The target is a surface-adhesin protein E-like domain-containing protein from unclassified Betaproteobacteria. The binder is a nanobody, and residue numbers simply count along each chain.

Target sequence: MKKNKLKNFLFIGTLIFSPPTYAEFVWVHFSHNKVATFFYDPSTLKENKHFKDILILANYTKPNRSGEHSVIVKQKFDCKRARYKIMRLESHALKNGKGPVITEYPGQKQWRPVVSSTPDSDLLKIICLK

Starting binder sequence: EVQLVESGGGLVQAGGSLRLSCAASGSSFGFRQVGWYRQAPGKQRVVVASIADAEDIEYSNSVKGRFTISRDNAKNTVYLQMNSLKPEDTAVYYCWLLDDNYVPYWGQGTQVTVSS

This is the structural model for those sequences.
Amino acid sequence: MKKNKLKNFLFIGTLIFSPPTYAEFVWVHFSHNKVATFFYDPSTLKENKHFKDILILANYTKPNRSGEHSVIVKQKFDCKRARYKIMRLESHALKNGKGPVITEYPGQKQWRPVVSSTPDSDLLKIICLK
Amino acid sequence: EVQLVESGGGLVQAGGSLRLSCAASGSSFGFRQVGWYRQAPGKQRVVVASIADAEDIEYSNSVKGRFTISRDNAKNTVYLQMNSLKPEDTAVYYCWLLDDNYVPYWGQGTQVTVSS
């Protein structure tokens, strides 16, 4: 009686597919000035102790000279020291992160202080909870 | 509104050097990043070098060891020293600034042409 061992064939499916749409963002307003209106998506919040990762949208009041009308920023906050890093930025030709990507910025290596009276300071107060 | 004015472009033989300058004006707020992008004919604009401070400097792989970015905060000016230039460095070079509102600003560009 031969002992047959069938190896379990694990399907490692190629998961690289481009669905027709990525997950829709839920933009919640948190700040504005004469230049832009700022939103974040609470569903993208990732927490690790006092660190918070979040997606930010800035919609410009008018396109800049290169045709950029909005940006989506992945940003990390250090709630304990009131610091931030841009982890990634993409600019877009239309508001709400729509249209072609024009600029990609892969982010910062170093922490930067959150400066008062900026959109960063407004968001820090919201996501870092006093 | 922030305005960026580039200077220092021109025609140079392969192996030569150029120094680009970018003077920023029109804003009293800080900025998150400054740097240089370039655009060769028929290609997308790509990052060359960026600087936030003396310890947060990045270069594209194609220019590492040949290009040096620096800034003079007193003059509100960013420099790109380009050494050992190659024909593939031929492009329009743009100064780029990301302000505290996440708004990217671009200069008008300066042509760099490297002849073989």
């Amino acid at each position: 009686m031969k002992k047959n061992k069938l190896k379990n064939f694990l399907f490692i499916g190629t998961l690289i597919f481009s669905p027709p749409t990525y997950a829709e963002f839920v933009w919640v307003h948190f700040s504005h000035n004469k230049v832009a209106t700022f939103f974040y998506d609470p569903s993208t919040l990732k927490e690790n102790k006092h660190f918070k990762d979040i997606l930010i949208l800035a919609n410009y009041t008018k396109p800049n000279r290169s045709g950029e009308h909005s940006v989506i920023v992945k940003q990390k906050f250090d709630c304990k020291r009131a610091r931030y890093k841009i982890m990634r930025l993409e600019s877009h030709a239309l508001k709400n992160g729509k249209g072609p990507v024009i600029t990609e910025y892969p982010g910062q290596k170093q922490w930067r202080p959150v400066v008062s009276s900026t959109p960063d300071s407004d968001l820090l107060k919201i996501i870092c909870l006093k | 509104e922030v305005q960026l004015v580039e200077s220092g472009g021109g025609l140079v033989q392969a192996g030569g050097s150029l120094r680009l300058s970018c003077a920023a004006s029109g804003s009293s707020f800080g900025f998150r990043q400054v740097g240089w992008y370039r655009q060769a004919p028929g290609k997308q604009r790509v990052v060359v070098a960026s600087i936030a401070d003396a310890e947060d400097i990045e270069y594209s792989n194609s220019v590492k060891g040949r290009f040096t970015i620096s800034r003079d905060n007193a003059k509100n000016t960013v420099y790109l020293q380009m050494n050992s230039l190659k024909p593939e460095d031929t492009a329009v070079y743009y100064c780029w600034l990301l302000d505290d509102n996440y708004v990217p600003y671009w200069g008008q560009g300066t042509q760099v042409t490297v002849s073989s």

Everything below, poses and binding effects alike, is computed rather than measured, and could be wrong.

The starting design sits mainly on target strands and the loop around Pro106 to Arg112. In CDR3, Tyr102 lies against a largely hydrophobic patch made by the target's Phe38, Ile56, Val73, Gln75 and Ile86, and also hydrogen-bonds to Gln75 and Asp120. Its neighbour Asn101 hydrogen-bonds to Asn33, and Trp96 packs against Thr103 and Tyr105. From CDR1, Arg32 forms a salt bridge with Asp120. From CDR2, Asp56 and Glu58 face Gln110 and Lys109. Each step below makes one or more swaps on the reference, the best design so far, and is compared with it.

## Step 1: F31N, D56F, N101K

Three swaps arrive together. In the reference, Phe31 in CDR1 only grazes the target's Arg112, Asp56 in CDR2 packs against Gln110, and Asn101 in CDR3 hydrogen-bonds to Asn33 while packing on Val35 and Phe38.

On the matter of F31N with D56F and N101K, binding is predicted to suffer badly, and the starting design remains the reference. The model finds no dependable placement for this variant, so its contacts can't be read. One possible factor is Lys101, which puts a long, charged chain where a compact polar one sat beside Phe38, but the three swaps can't be separated.

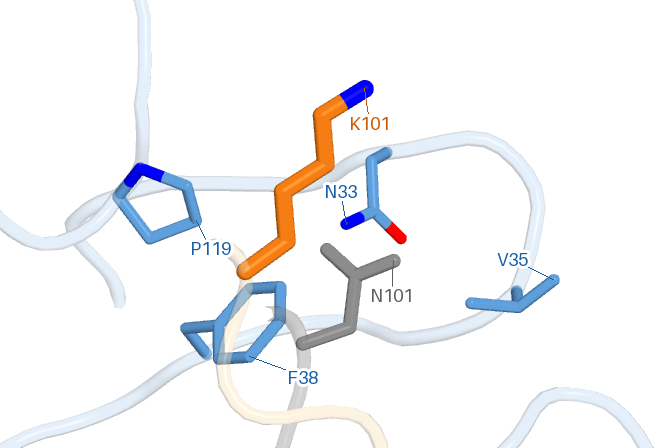
Close-up of N101K with the target's Asn33, Val35, Phe38 and Pro119; the old side chain is gray, the new one orange and the target's residues blue. These views use one predicted model apiece and draw its polar contacts as dashes; a bond that most other predictions lack is treated as absent in the text.

## Step 2: E55F

Glu55, in CDR2, sits at the edge of the interface, with only a marginal contact to the target's Gln110.

What the E55F variant does to binding, relative to the reference, is essentially nothing, by prediction. The reference stands. Phe55 touches Gln110 as lightly as Glu55 did, so trading a charge for an aromatic ring probably changes little because neither side chain has a firm partner.

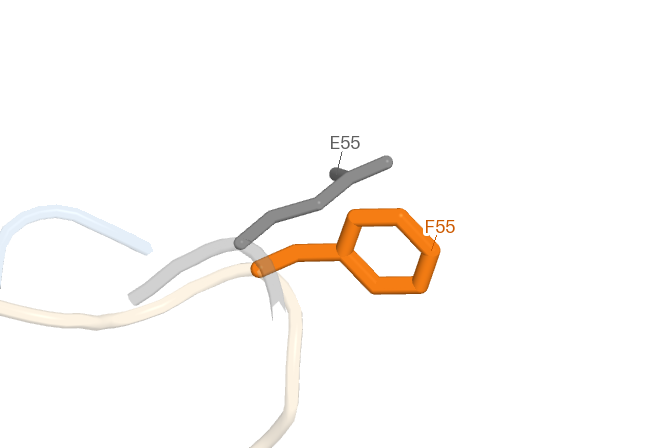
Close-up of E55F, where no target residue is close enough to be drawn.

## Step 3: D56H

Asp56 in CDR2 packs against the target's Gln110. This swap replaces its acidic side chain with an aromatic one that is still polar.

The D56H variant is predicted to bind the target about equally, so the reference is unchanged. His56 still packs on Gln110 and adds Arg112. Nearby, Glu58 exchanges its salt bridge with Lys109 for a hydrogen bond to that residue's backbone, and Gln33 no longer packs on Tyr105. These gains and losses may roughly cancel.

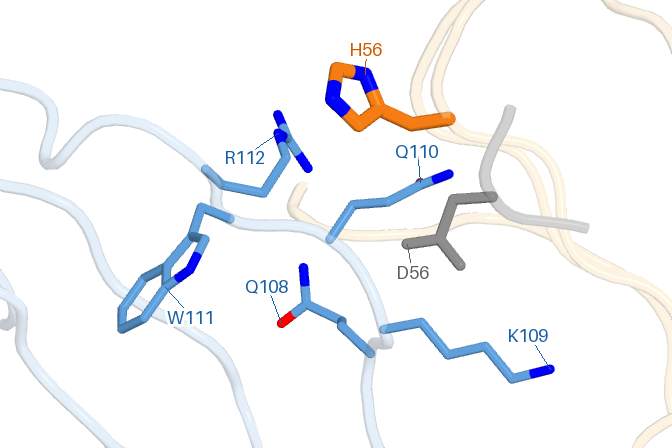
Close-up of D56H with the target's Gln108, Lys109, Gln110, Trp111 and Arg112.

## Step 4: Y102L

Tyr102 in CDR3 packs on Phe38, Ile56, Val73, Gln75 and Ile86. Its side chain hydrogen-bonds to Gln75 and Asp120, and its backbone bonds to Tyr60.

On the matter of Y102L, binding is predicted to be unaffected, and Tyr102 stays in the reference. Leu102 keeps the backbone bond to Tyr60 but packs firmly only on Val73, while the binder's Arg32 picks up a hydrogen bond to Gln75. Leucine is still hydrophobic, which suits this patch and may offset the lost ring and hydroxyl.

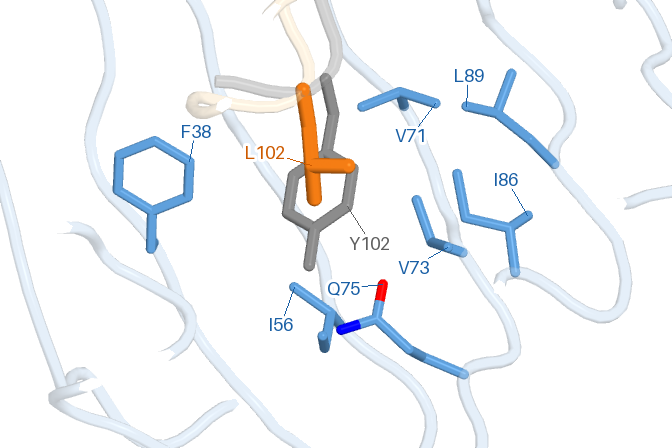
Close-up of Y102L with the target's Phe38, Ile56, Val71, Val73, Gln75, Ile86 and Leu89.

## Step 5: P104V

Pro104, late in CDR3, packs on the target's Tyr60 and Glu68, and its backbone hydrogen-bonds to Asn64.

What the P104V variant does to binding, relative to the reference, is improve it, according to the prediction. It becomes the new reference. Val104 bonds through its backbone to both Tyr60 and Asn64, and packs on Tyr105. Unlike proline, valine has a backbone N–H free for hydrogen bonding, which may help here. Gln33 also shifts, now bonding to the backbone of Pro106 and Gly107 instead of to Tyr105.

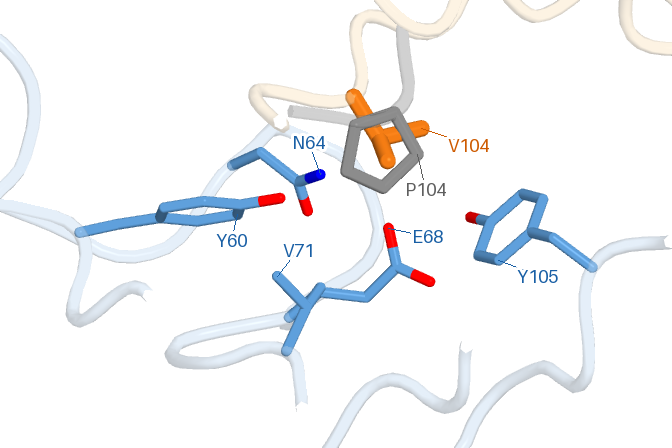
Close-up of P104V with the target's Tyr60, Asn64, Glu68, Val71 and Tyr105.

## Step 6: N101I, Y102T

Both swaps are in CDR3. In the current reference, Asn101 lies near Asn33, Phe38 and Pro119 without a firm contact. Tyr102 still covers Phe38, Ile56, Val73 and Gln75, with side-chain hydrogen bonds to Gln75 and Asp120.

The variant with N101I and Y102T binds the target far worse, by prediction, and is not carried forward. Ile101 does pack on Phe38, Ile56 and Asp120, but Thr102 reaches only Ala58 and Val73, keeping its backbone bond to Tyr60. Threonine is smaller and more polar than tyrosine, so it probably covers the hydrophobic patch poorly. The share owed to Ile101 is unknown.

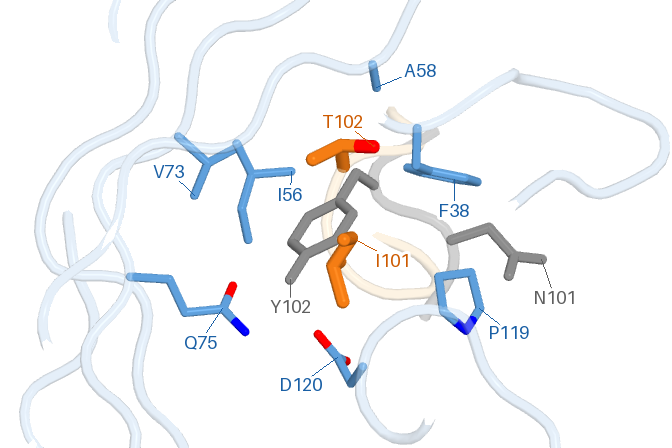
Close-up of Y102T and N101I with the target's Phe38, Ile56, Ala58, Val73, Gln75, Pro119 and Asp120.

## Step 7: R32L, Y102P

Arg32 in CDR1 packs on the target's Tyr84, forms a salt bridge with Asp120 and bonds through its backbone to Gln108. Tyr102 fills the same hydrophobic patch as before.

On the matter of R32L with Y102P, binding is predicted to suffer, so both original residues stay. Leu32 has no steady contact with the target, and Pro102 packs only on Leu89. Leucine can't replace arginine's charge opposite Asp120, and most of the cover at position 102 goes too. Either loss could contribute, and this pairing can't apportion them.

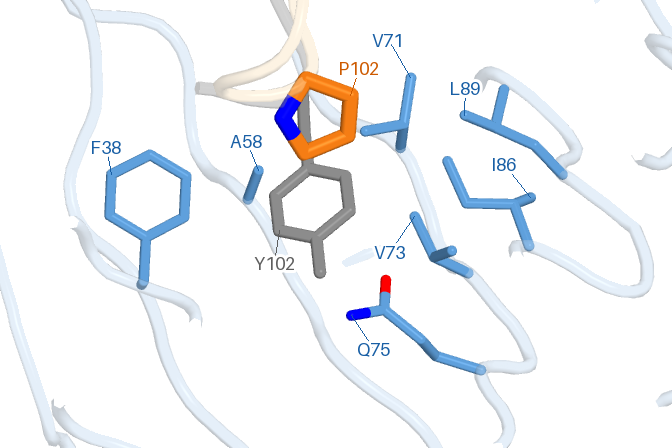
Close-up of Y102P with the target's Phe38, Ala58, Val71, Val73, Gln75, Ile86 and Leu89.

## Step 8: I57Q

Ile57 in CDR2 meets the target through its backbone, which hydrogen-bonds to Lys109.

What the I57Q variant does to binding, relative to the reference, is essentially nothing, as modelled. The reference keeps Ile57. Gln57 makes the same backbone bond, and since the side chain is not part of that contact, its change of polarity probably matters little.

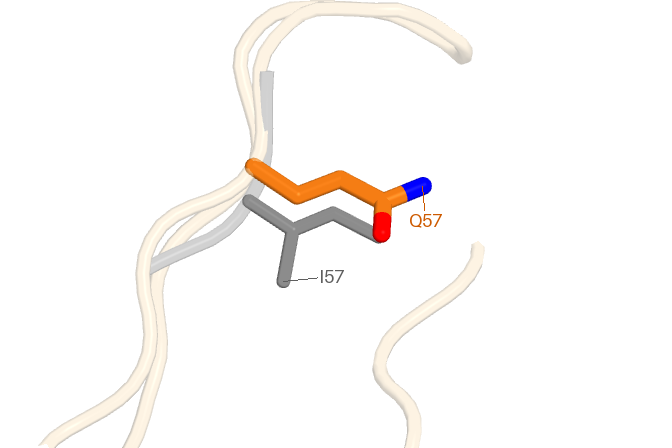
Close-up of I57Q, where no target residue is close enough to be drawn.

## Step 9: E58S

Glu58 in CDR2 packs on the target's Lys109 and forms a salt bridge with it.

The E58S variant is expected to bind the target about equally, and the reference does not change. Ser58 barely reaches Lys109 and has no charge to offer it. The salt bridge therefore seems to add little to predicted binding, even though the charges match.

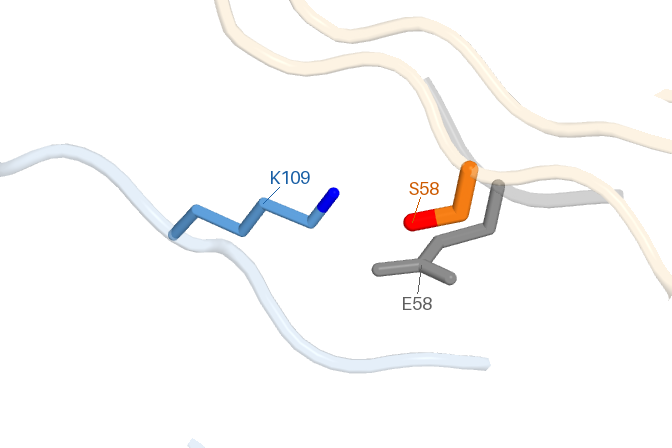
Close-up of E58S with the target's Lys109.

## Step 10: F31D, A52L

Phe31 in CDR1 brushes Gln108 and Arg112 of the target, and Ala52 in CDR2 brushes Arg112. Neither makes a firm contact.

On the matter of F31D with A52L, predicted binding improves, and the pair is carried into the reference. Asp31 forms a salt bridge with Arg112 and a backbone hydrogen bond to it, while Leu52 packs on Gln108 and Arg112. An acidic residue suits a basic partner, and the larger leucine offers more surface than alanine. The binder's Asp53 loses its own salt bridge with Arg112, and the two swaps are not tested apart.

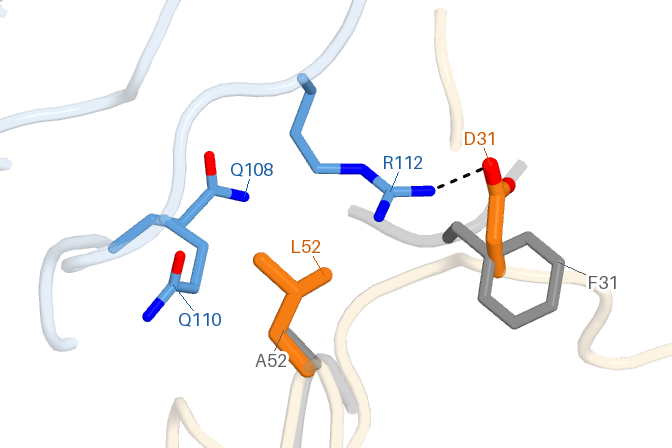
Close-up of F31D and A52L with the target's Gln108, Gln110 and Arg112.

## Step 11: E58D

Glu58 again packs on Lys109 and pairs with its charge. Aspartate is also acidic, but shorter.

What the E58D variant does to binding, relative to the reference, is next to nothing in the prediction, so Glu58 stays. Asp58 keeps the salt bridge but not the packing, and Glu55 stops packing on Gln110. Retaining the negative charge may be why so little else changes.

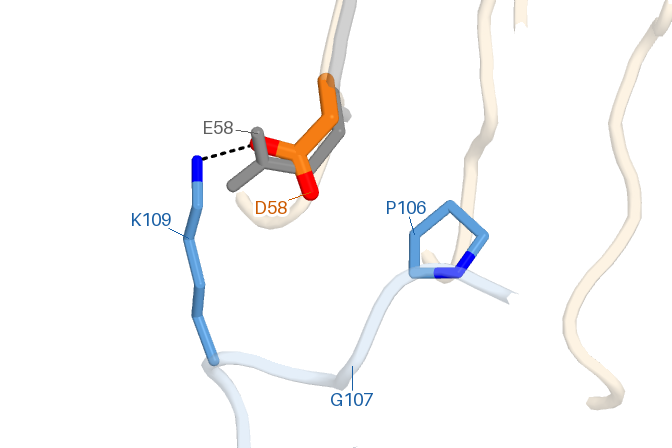
Close-up of E58D with the target's Pro106, Gly107 and Lys109.

## Step 12: D56L

Asp56 now does more than it did at the start. It packs on the target's Gln108, Lys109 and Gln110, and its side chain hydrogen-bonds to the backbone of Lys109 and Gln110.

The D56L variant probably binds the target far worse, by the model's estimate, and the reference keeps Asp56. Leu56 packs only on Gln110, and its hydrocarbon side chain can't make the hydrogen bonds. Ile57 also loses its backbone bond to Lys109. Even so, the contacts don't fully explain so large a drop.

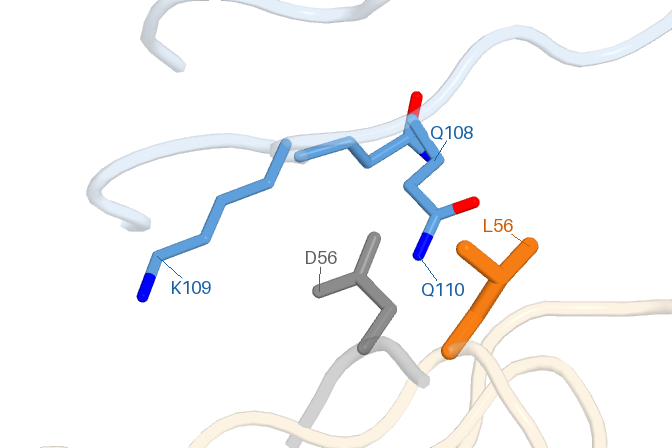
Close-up of D56L with the target's Gln108, Lys109 and Gln110.

## Step 13: D56P

The same aspartate, with the same contacts to Gln108, Lys109 and Gln110, is now exchanged for proline.

On the matter of D56P, binding is predicted to be unaffected, and Asp56 remains. Pro56 has no steady contact with the target, although Leu52 now packs on Gln110 and Glu58 on Pro106. Proline can't supply the side-chain hydrogen bonds either, so their loss alone can't account for leucine's poor result here.

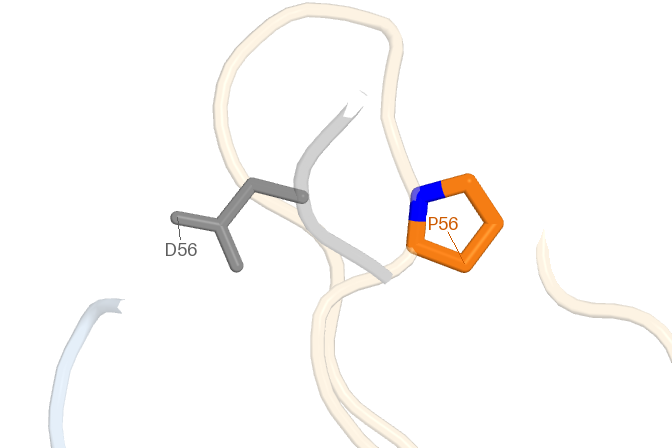
Close-up of D56P with the old binder laid onto the new pose, where no target residue is close enough to be drawn.

## Step 14: S28T, E55R, Y102M

Ser28 in CDR1 has no steady contact. Glu55 in CDR2 packs on Gln110 and bonds to it through its backbone. Tyr102 packs on Phe38, Ile56, Val73 and Ile86, with side-chain hydrogen bonds to Gln75 and Asp120.

What the variant with S28T, E55R and Y102M does to binding, relative to the reference, is improve it, by prediction. All three swaps are carried forward. Thr28 still touches nothing steadily, Arg55 packs on Gln110 and hydrogen-bonds to it through its side chain, and Met102 keeps Phe38, Ile56 and Val73 but gives up the bonds to Gln75 and Asp120. Methionine's hydrophobic chain suits the patch, though the gain can't be assigned to any one swap.

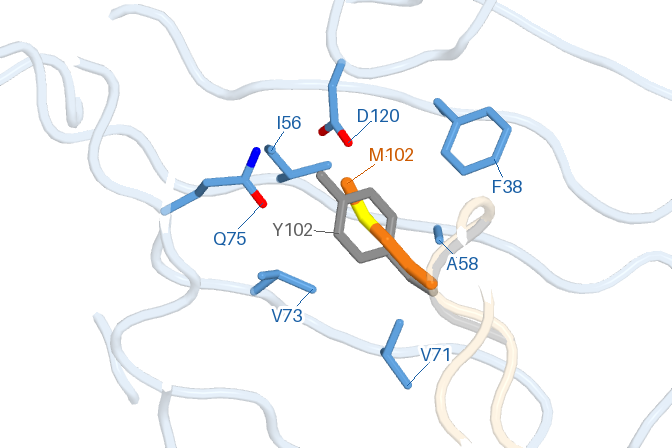
Close-up of Y102M with the target's Phe38, Ile56, Ala58, Val71, Val73, Gln75 and Asp120.

## Step 15: D31G, S50D, M102F

Asp31 holds its salt bridge with Arg112, Ser50 in CDR2 packs on Pro106, and Met102 lies on Phe38, Ile56 and Val73.

The variant with D31G, S50D and M102F binds the target worse, the prediction suggests, and the reference stays put. Phe102 keeps methionine's contacts and adds Gln75 and Ile86. Gly31, however, touches nothing steadily, Asp50 only skims Tyr105, and Gln33 loses its bonds to the backbone of Pro106 and Gly107. Glycine has no charge to pair with Arg112, a plausible part of the loss.

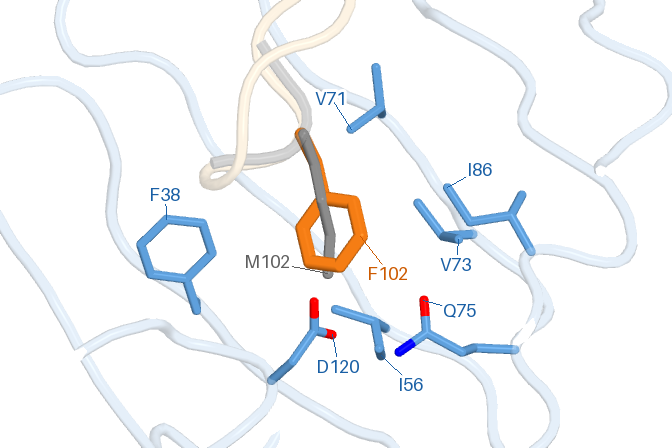
Close-up of M102F with the target's Phe38, Ile56, Val71, Val73, Gln75, Ile86 and Asp120.

## Step 16: D56Q, E58L, N101M

Asp56 holds the Gln108 to Gln110 stretch, Glu58 merely grazes Pro106, and Asn101 hydrogen-bonds to Asn33 and packs on Val35.

On the matter of D56Q with E58L and N101M, binding is predicted to suffer heavily, so none of the three is kept. Gln56 retains only its contacts with Gln110, and Leu58 still just grazes Pro106. Met101 turns up against Thr118 and Pro119 instead. Methionine can't replace asparagine's polar link to Asn33, which may be part of the cost, but the swaps are not separated.

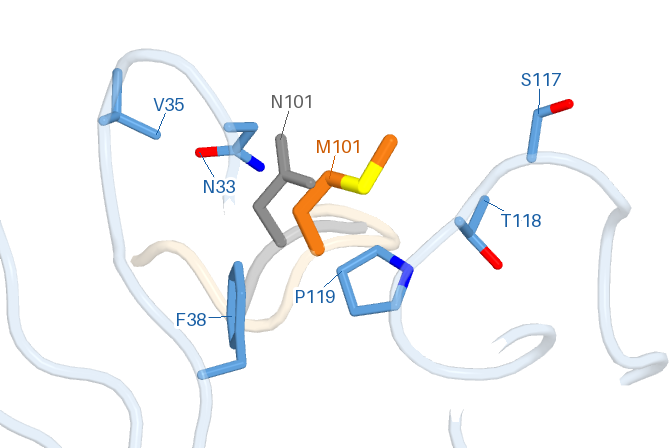
Close-up of N101M with the target's Asn33, Val35, Phe38, Ser117, Thr118 and Pro119.

## Step 17: V104L

Val104 bonds through its backbone to Tyr60 and Asn64, and packs on Tyr105.

What the V104L variant does to binding, relative to the reference, is essentially nothing, by prediction, so Val104 stays. Leu104 keeps both backbone bonds but loses the packing on Tyr105. Gln33 turns back to Tyr105, leaving the backbone of Pro106 and Gly107. The preserved backbone bonds may explain why the larger side chain is tolerated.

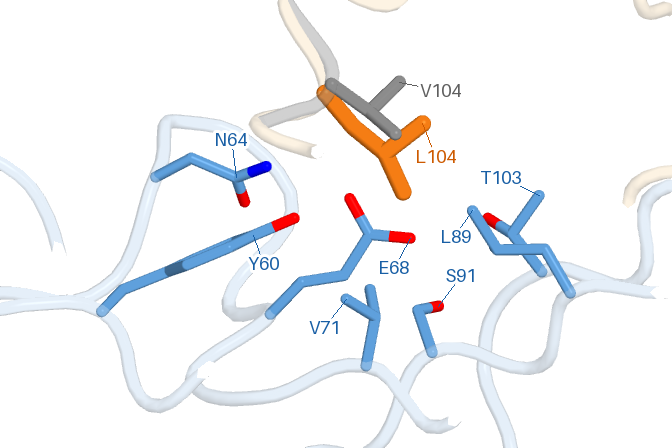
Close-up of V104L with the target's Tyr60, Asn64, Glu68, Val71, Leu89, Ser91 and Thr103.

## The final design

The best design is the reference set at step 14. It carries S28T, F31D, A52L, E55R, Y102M and P104V, and is predicted to bind far better than the start.

Final binder sequence: EVQLVESGGGLVQAGGSLRLSCAASGSTFGDRQVGWYRQAPGKQRVVVASILDARDIEYSNSVKGRFTISRDNAKNTVYLQMNSLKPEDTAVYYCWLLDDNMVVYWGQGTQVTVSS

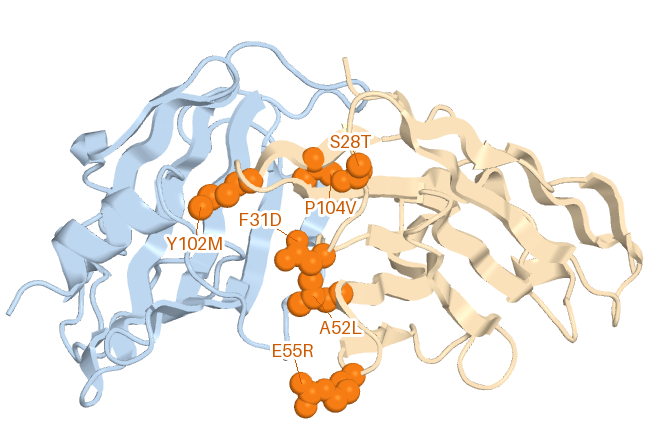
The whole final complex, with the target pale blue, the binder pale orange and the side chains that differ from the start shown as orange spheres.

## What this target wants from a binder

The predictions favor a hydrophobic residue at position 102, against Phe38, Ile56 and Val73. Leucine matches tyrosine there, and methionine belongs to a winning trio. Threonine and proline appear only in losing combinations, so both are best avoided. Next door, Asn101 is worth keeping for its polar link to Asn33: every variant that replaces it does far worse, though always with other swaps alongside.

At position 104, valine or leucine is favored over proline, with backbone bonds to Tyr60 and Asn64 the likely common thread. Near Arg112, an acidic residue at position 31 and a leucine at 52 look useful as a pair. Arg55 offers Gln110 a polar partner, but its own contribution is untested.

Position 56 is harder to read. Aspartate, histidine and proline come out alike, while leucine is far worse, so leucine is the one to avoid. Positions 57 and 58 seem forgiving: glutamine is tolerated at 57, and serine or aspartate at 58, so a matched charge on Lys109 is not by itself a reason to expect tighter binding.